Client: Here is my target, a bacterial PIG-L family deacetylase: MKREIDPATVFFPSAQDLHQDHQTVHIEGLRAFKTVTVLGYELPWNNLSFDYRHFCVLTREHVQTKIAALRCYQSQQHRPYTQEDFIWSWARTRGGQIMVEYAEAFDVLRWVR

And here is my starting design, an 80-residue minibinder: GSDTVVFVELKYKDEKGKEKTVIIALKFSKGESREKVRKEFDKPKKFNSDDAEDYYKEQKKKLKDKGFLLLLPLSLLKSN

A model of the two together, with the target as the first chain:
Amino acid sequence: MKREIDPATVFFPSAQDLHQDHQTVHIEGLRAFKTVTVLGYELPWNNLSFDYRHFCVLTREHVQTKIAALRCYQSQQHRPYTQEDFIWSWARTRGGQIMVEYAEAFDVLRWVR
Amino acid sequence: GSDTVVFVELKYKDEKGKEKTVIIALKFSKGESREKVRKEFDKPKKFNSDDAEDYYKEQKKKLKDKGFLLLLPLSLLKSN
């Protein structure tokens, strides 16, 4: 049975993503989802700057989940952002900003409780 | 990847009144027109509630086939 449910939270690329298609999605998403929480995610290879507004503290096991997913992607190993050490370093760097071991960060475009 | 991915978190209550979470991935091809993006965002969000775990696996598979599992916010893995 299919169900229609209003969103609670929406994630799309941040306002500062340099990719034109990401910018279009950002603008249209912000217009479409006016009444719910909207977060912008970081893509370090597309962002020269980013507003780190919301940090999610992660365990080592959370980061290992992303590593496991990456291992299914053998054809993209040559790019820095698809290497395991990049994923660990990314999570570590965001953790360092708030003095924990690992984190991920989002911009907050709207927060509705 | 060339595709842009939007993650939508939906919350519903199961038959016991317990809150559950389903994640929907919206994918847009390279060069997708603004009008088509807008139309997709305006559609009602639907999922098959008969087996939410199978639905989640299907969404994960779609992301894997497009190379966007790296985009999945890890915070979504914390919610059940």

Where does it sit?

Consultant: The binder's first strand pairs with the target strand running through Ala8, Thr9 and Phe11. Its first helix lies against target Val25, Glu28 and Ala32, while a late loop and its third helix reach target Lys66 and Glu104. All structures and outcomes here are computed predictions, untested by experiment. Each round edits the best binder so far, the parent.

Client: Would the variant with lysine in place of Glu9, alanine in place of Val37 and histidine in place of Phe47 be a stronger or a weaker candidate?

Consultant: Far weaker, the predictions suggest. In the parent, Glu9 hydrogen-bonds to target Thr9, Val37 rests against target Val25 and Glu28, and Phe47 against target Arg3 and Ile5. The variant cannot be placed reliably, so no single edit can be blamed.

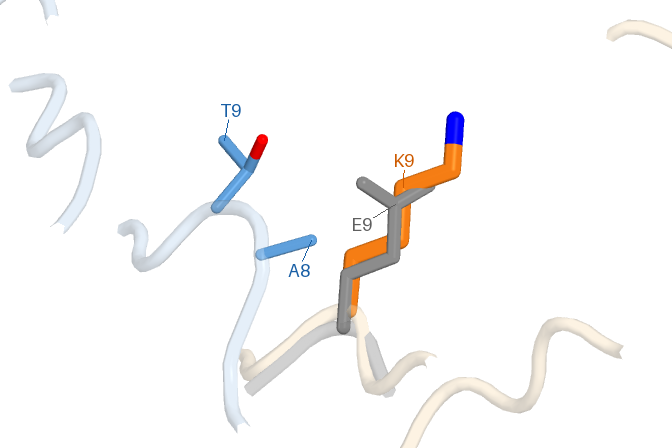
Lysine in place of Glu9 beside target Ala8 and Thr9, with the old side chain gray, the new one orange and target residues blue. Here and below, any dashes link polar atoms that lie close in one sampled model; the text follows the consensus of the predictions, so the two can differ.

Client: Weaker or stronger: the binder with glutamine in place of Leu74 and methionine in place of Lys78?

Consultant: Neither, as modelled, so the parent stays. Gln74 keeps leucine's contacts with target Leu58 and Lys66 and its backbone hydrogen bond to target Glu104, though it stops packing against that glutamate. Met78 meets target His62 as lysine does, suggesting that this contact needs no positive charge.

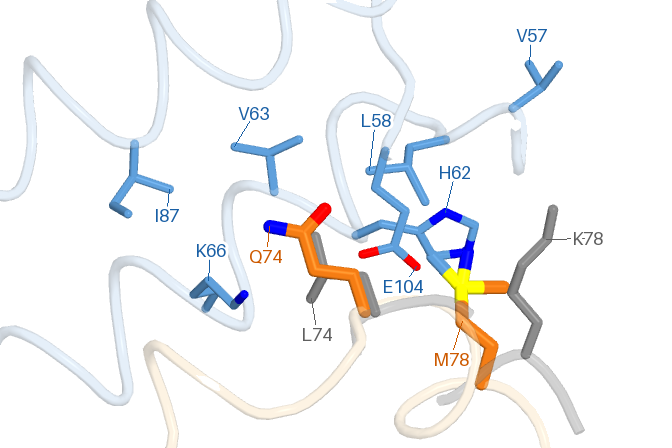
Glutamine in place of Leu74 and methionine in place of Lys78, with target Leu58, His62, Lys66 and Glu104.

Client: Which better describes the variant with lysine in place of Glu9 and glutamate in place of Lys78: stronger than the parent, or weaker?

Consultant: Weaker, by prediction. Lys9 preserves the strand pairing but loses the additional hydrogen bond to target Thr9. Glu78 lets go of target His62, and binder Leu72 loses its backbone bond to target Lys66. Either charge reversal could be responsible.

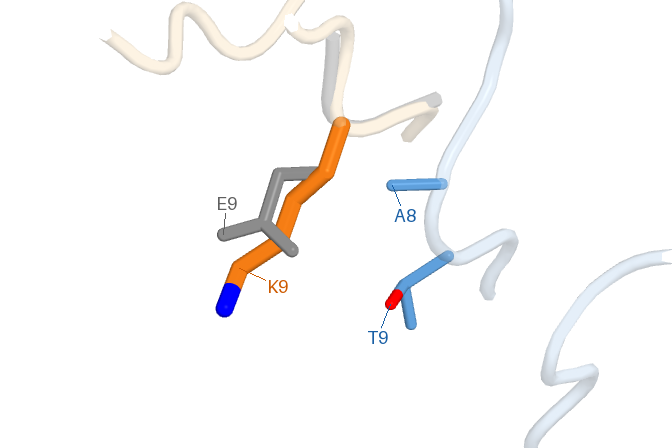
Lysine in place of Glu9, with target Ala8 and Thr9.

Client: Can you assess whether glutamine in place of Arg34 and glutamate in place of Arg38 make a better or a worse binder?

Consultant: A far worse one, as predicted. Both arginines form salt bridges with target Glu28. Gln34 offers it a neutral hydrogen bond instead, and Glu38 brings a like charge close. A new bridge from Glu38 to target Arg31 apparently fails to compensate.

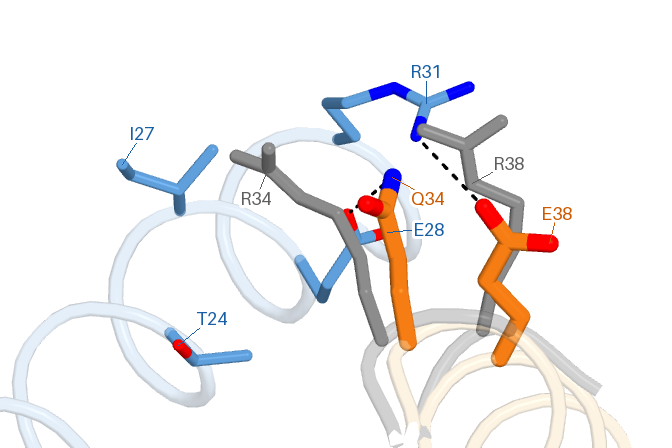
Glutamine in place of Arg34 and glutamate in place of Arg38, with target Glu28 and Arg31.

Client: Would phenylalanine in place of Pro44 and glutamine in place of Leu70 give a stronger or a weaker candidate?

Consultant: Stronger, it seems from the modelling, and this becomes the parent. Pro44 touches target Glu4, whereas Phe44 reaches target Pro7 and Phe33, nonpolar partners suited to an aromatic ring. Binder Ser49 also gains a backbone bond with target Arg3. Gln70 gives up a backbone bond to target Lys66 and packing against the target's Leu70, Tyr81, Thr82 and Ile87. The gains presumably outweigh that, but the edits aren't tried separately.

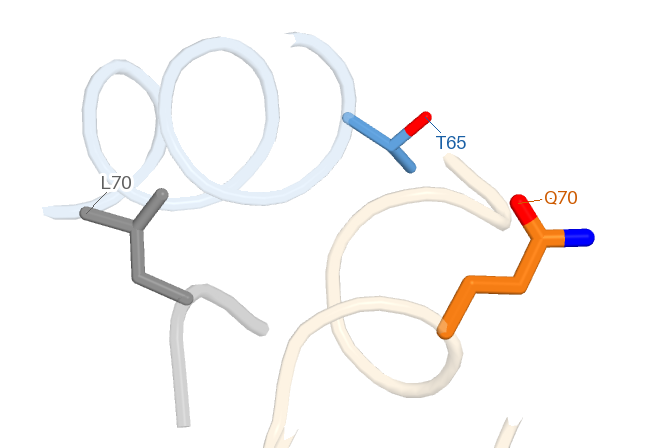
Glutamine in place of binder Leu70 near target Thr65, with the old binder laid onto the new pose.

Client: Weaker or stronger: tyrosine in place of Glu9, with phenylalanine in place of Glu32?

Consultant: Neither; expected binding is similar. Tyr9 keeps the strand pairing without the extra bond to target Thr9. Phe32 adds packing against target Asp21, Thr24 and Val25, but nearby, binder Gly31 and Val37 lose contacts with that same helix. Gains and losses may cancel.

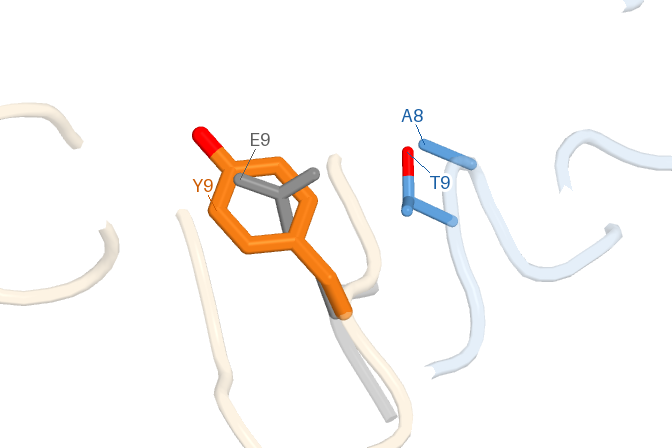
Tyrosine in place of Glu9, with target Ala8 and Thr9.

Client: Is the variant with tyrosine in place of Phe7 and glutamate in place of Phe68 better described as stronger or weaker than the parent?

Consultant: Neither; it is predicted to bind equivalently. Tyr7 retains the backbone bond with target Phe11 and the packing against target Phe11 and Tyr41, so the added hydroxyl seems tolerated. Binder position 68 has no lasting target contact either way.

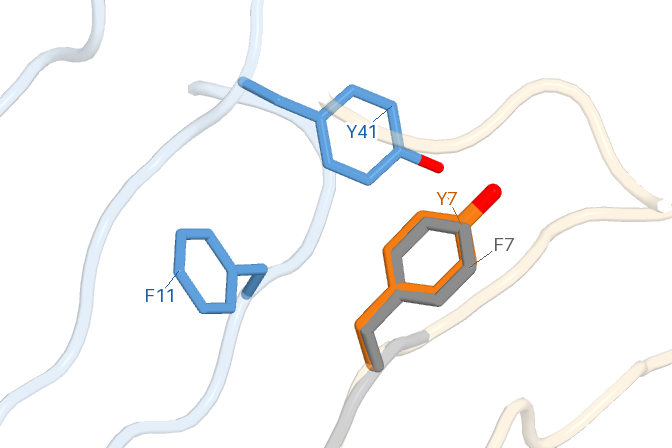
Tyrosine in place of Phe7, with target Phe11 and Tyr41.

Client: Do arginine in place of Phe47, leucine in place of Asn48 and glycine in place of Asp50 make the binder better or worse?

Consultant: Neither; it stays comparable in the predictions. Arg47 loses phenylalanine's backbone bond and packing with target Ile5, while Leu48 finds a nonpolar partner in target Pro7, perhaps offsetting the loss. Binder position 50 only grazes the target before and after.

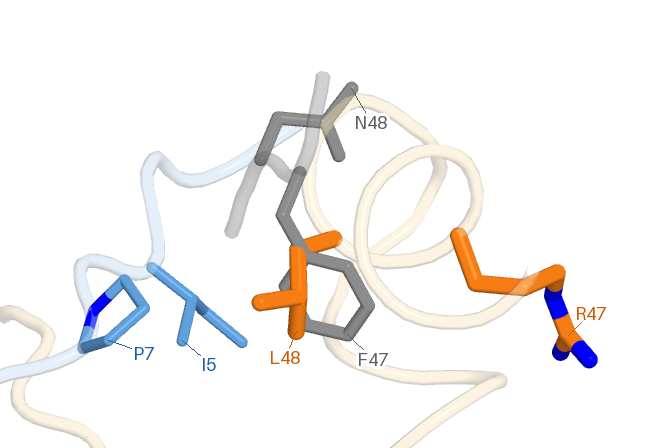
Leucine in place of Asn48 and arginine in place of Phe47 near target Ile5 and Pro7, with the old binder laid onto the new pose.

Client: Would phenylalanine in place of Thr4 and glutamate in place of Asp65 make a stronger or a weaker candidate?

Consultant: Weaker, the modelling suggests. Thr4 fits against target Pro13, His22 and Val25. Phe4 trades the proline for target Asp21, possibly because the ring is too bulky to sit as threonine does. Glu65 merely brushes target Tyr73, though it may contribute.

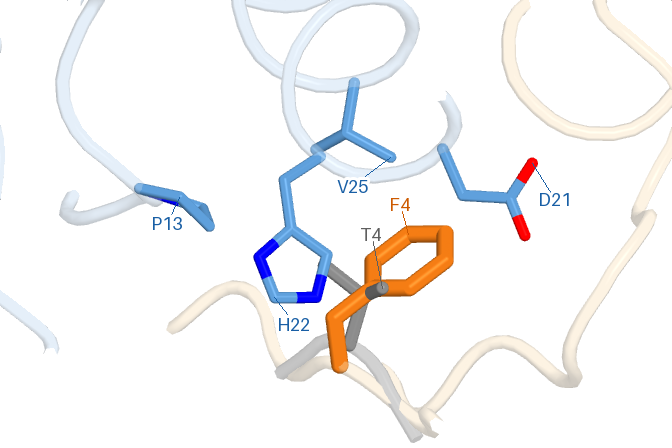
Phenylalanine in place of Thr4, with target Pro13, Asp21, His22 and Val25.

Client: Weaker or stronger: the binder with arginine in place of Glu32 and leucine in place of Phe47?

Consultant: Weaker, as computed. Leu47 loses the backbone bond and packing with target Ile5, and Arg32 only skims target Asp21 and Thr24. New hydrogen bonds appear elsewhere, so the contacts explain the decline only partly.

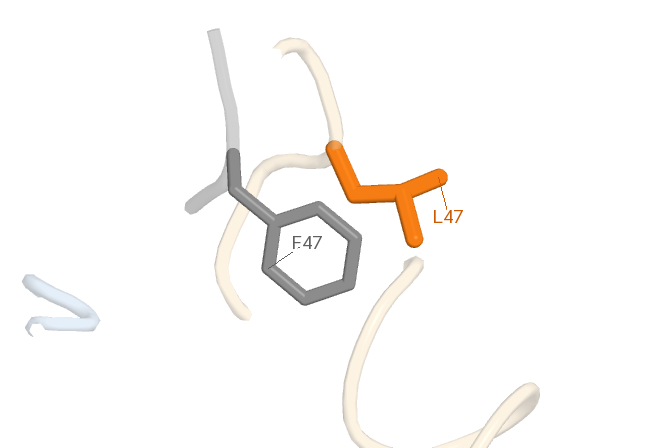
Leucine in place of Phe47, with the old binder laid onto the new pose and no target residue close enough to draw.

Client: Which describes valine in place of Phe44, histidine in place of Gln70 and isoleucine in place of Ser79: a stronger binder than the parent, or a weaker one?

Consultant: A stronger one, by prediction, and all three edits carry forward. His70 restores the backbone bond to target Lys66 and touches the target's Leu70. Ile79 lies against target Glu61, His62 and Thr65, where serine has no stable contact. Val44 gives up the ring's packing, but neighbouring Lys45 now engages target Ala32 and Phe33. The credit can't be divided.

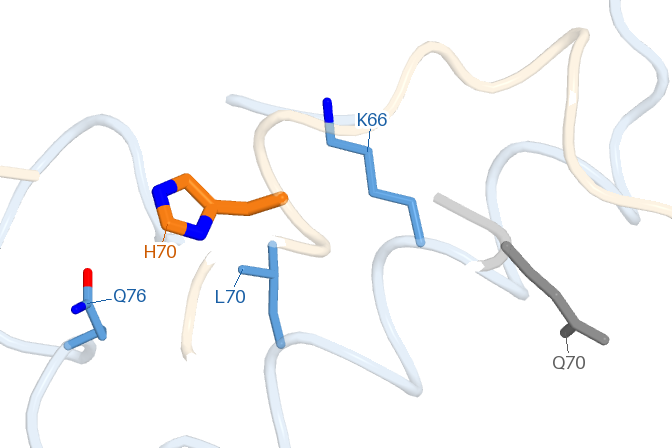
Histidine in place of Gln70 near target Lys66, Leu70 and Gln76, with the old binder laid onto the new pose.

Client: Can you assess whether isoleucine in place of Leu10 and tyrosine in place of Leu74 make a better or a worse binder?

Consultant: Far worse, according to the predictions. Leu10 nestles against target Ile5 and Pro7, and Leu74 among target Leu58, Val63, Lys66 and Glu104. No dependable bound arrangement emerges for the variant. Altered branching at position 10 or extra bulk at 74 could spoil the fit.

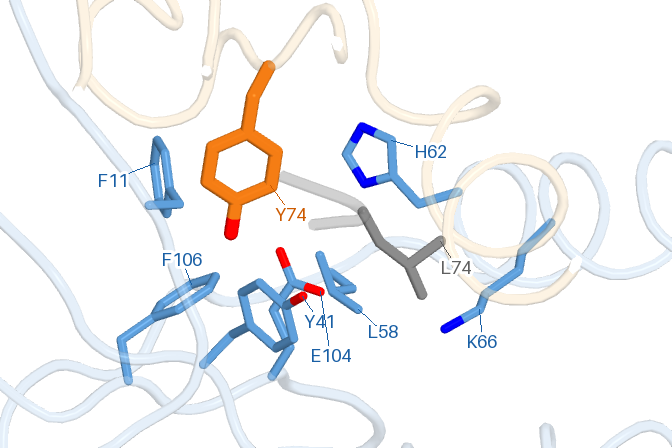
Tyrosine in place of Leu74 near target Leu58, His62, Lys66 and Glu104, with the variant laid onto the earlier pose.

Client: Would glutamate in place of Val6 and leucine in place of Phe7 give a stronger or a weaker candidate?

Consultant: Much weaker, it seems from the modelling, with no trustworthy placement. In the parent, Val6 contacts target Phe12, and Phe7 contacts target Phe11 and Tyr41. Adding a charge and removing a ring could each be costly against that aromatic surface.

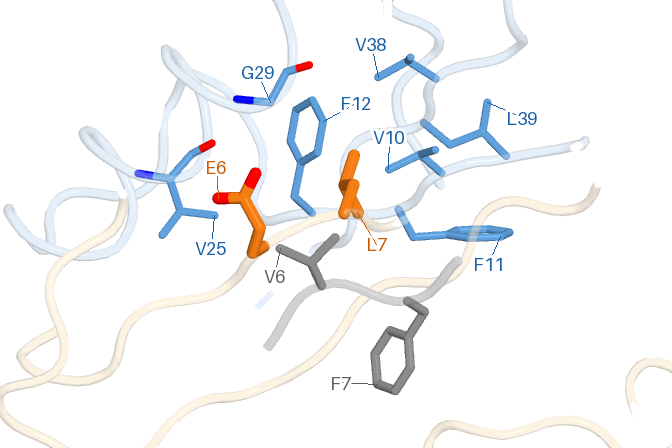
Glutamate in place of Val6 and leucine in place of Phe7 near target Val10, Phe11 and Phe12, with the variant laid onto the earlier pose.

Client: Weaker or stronger: glutamine in place of Glu9, with phenylalanine in place of the binder's Lys66?

Consultant: Neither, as modelled. Gln9 keeps all of glutamate's contacts, including the hydrogen bond to target Thr9, so negative charge seems unnecessary there. Phe66 gains contact with target Cys72, while binder Ser75 loses a hydrogen bond to target Glu104.

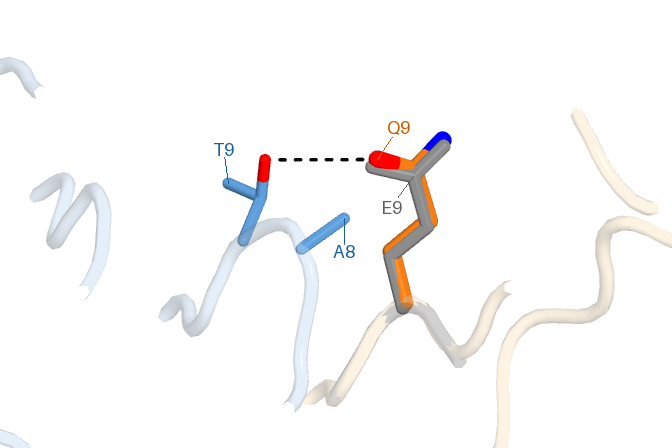
Glutamine in place of Glu9, with target Ala8 and Thr9.

Client: Is the variant with isoleucine in place of Leu10 and alanine in place of Ser75 stronger than the parent, or weaker?

Consultant: Far weaker, by prediction, and its position on the target is uncertain. Alanine lacks the hydroxyl that Ser75 offers target Glu104, and isoleucine may fit target Ile5 and Pro7 less well than leucine. Both Ile10 variants fare badly, which casts suspicion on it without isolating it.

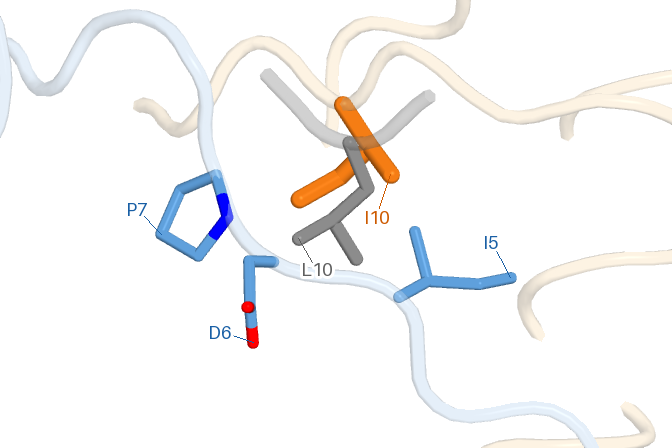
Isoleucine in place of Leu10, with target Ile5, Asp6 and Pro7.

Client: Do glutamine in place of Leu71 and isoleucine in place of Leu74 turn this into a better or a worse binder?

Consultant: A better one, as computed, and it becomes the parent. Leu71 leans on target Trp45, whereas Gln71 hydrogen-bonds to target Tyr41 and touches target Leu43. Ile74 keeps its backbone bond to target Glu104 and its contacts with target Leu58, Val63 and Lys66, exchanging packing against the glutamate for target His62. The new polar bond, the reshaped nonpolar fit or both may help.

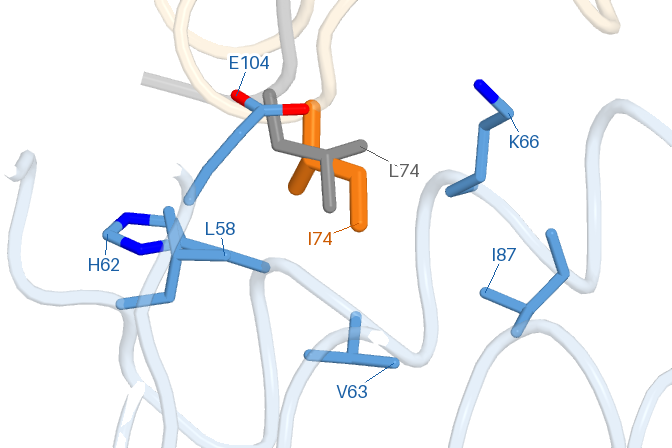
Isoleucine in place of Leu74, with target Leu58, His62, Val63, Lys66 and Glu104.

Client: Would tyrosine in place of Phe47 and glutamine in place of Ile74 make a stronger or a weaker candidate?

Consultant: Far weaker, the predictions suggest. Tyr47 keeps the backbone bond with target Ile5 and adds packing there, but Gln74 loses target His62 and Val63. A polar amide may suit that patch less than isoleucine does. Still, Gln74 is tolerated in the second round, replacing leucine alongside Met78, so context or Tyr47 may matter too.

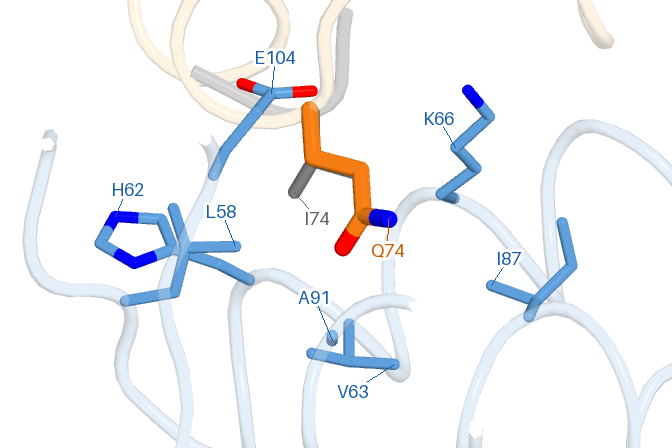
Glutamine in place of Ile74, with target Leu58, His62, Val63, Lys66 and Glu104.

Client: Weaker or stronger: the binder with tryptophan in place of Lys11 and isoleucine in place of Phe28?

Consultant: Much weaker, as modelled. Trp11 still meets target Ala8, and Ile28 still meets target Val25. Binder Glu9 loses packing against target Ala8, as does binder Asp50 against target Lys2, but these changes hardly explain so large a drop.

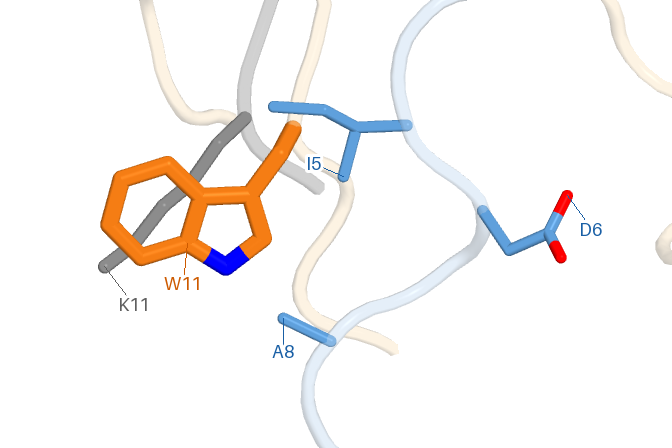
Tryptophan in place of Lys11, with target Ile5, Asp6 and Ala8.

Client: Which design comes out best overall?

Consultant: The one from the sixteenth round: GSDTVVFVELKYKDEKGKEKTVIIALKFSKGESREKVRKEFDKVKKFNSDDAEDYYKEQKKKLKDKGFLHQLPISLLKIN

It differs from the start by Val44, His70, Gln71, Ile74 and Ile79, and is predicted to bind far better, with a confidently modelled interface. Val44, His70 and Ile79 make no steady target contact in this complex, so their individual roles remain uncertain.

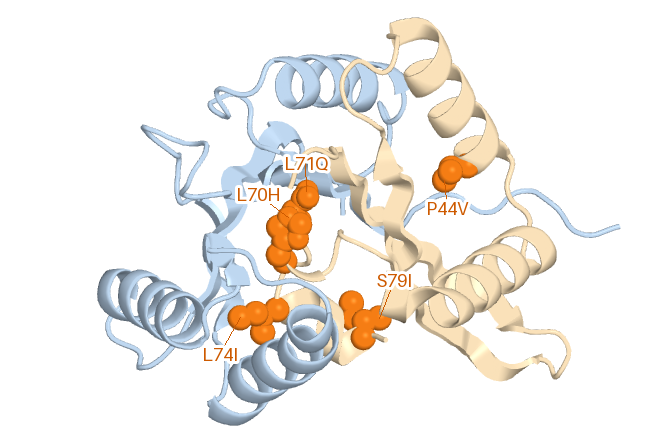
The whole final complex, with the target pale blue, the binder pale orange and side chains that differ from the start as orange spheres.

Client: So what does this target want from a binder?

Consultant: The predictions favor a binder strand paired with target Ala8 through Phe11, carrying a small residue at position 4, nonpolar Val6, an aromatic ring at 7 and leucine at 10. Position 9 accepts glutamate, glutamine or tyrosine. They also favor Arg34 and Arg38 facing target Glu28, and a loop backbone that bonds to target Ile5, although that bond may be replaceable.

Toward the binder's end, they favor Gln71 bonding to target Tyr41 together with Ile74 against target Leu58, His62 and Val63, while Ser75 offers its hydroxyl to target Glu104.

They disfavor removing the arginine pair, charge at position 6 with loss of the ring at 7, lysine at 9, isoleucine at 10, large rings at 4 or 74, Trp11 with Ile28, and Tyr47 with Gln74. Because every round combines edits, each single-position preference is an inference.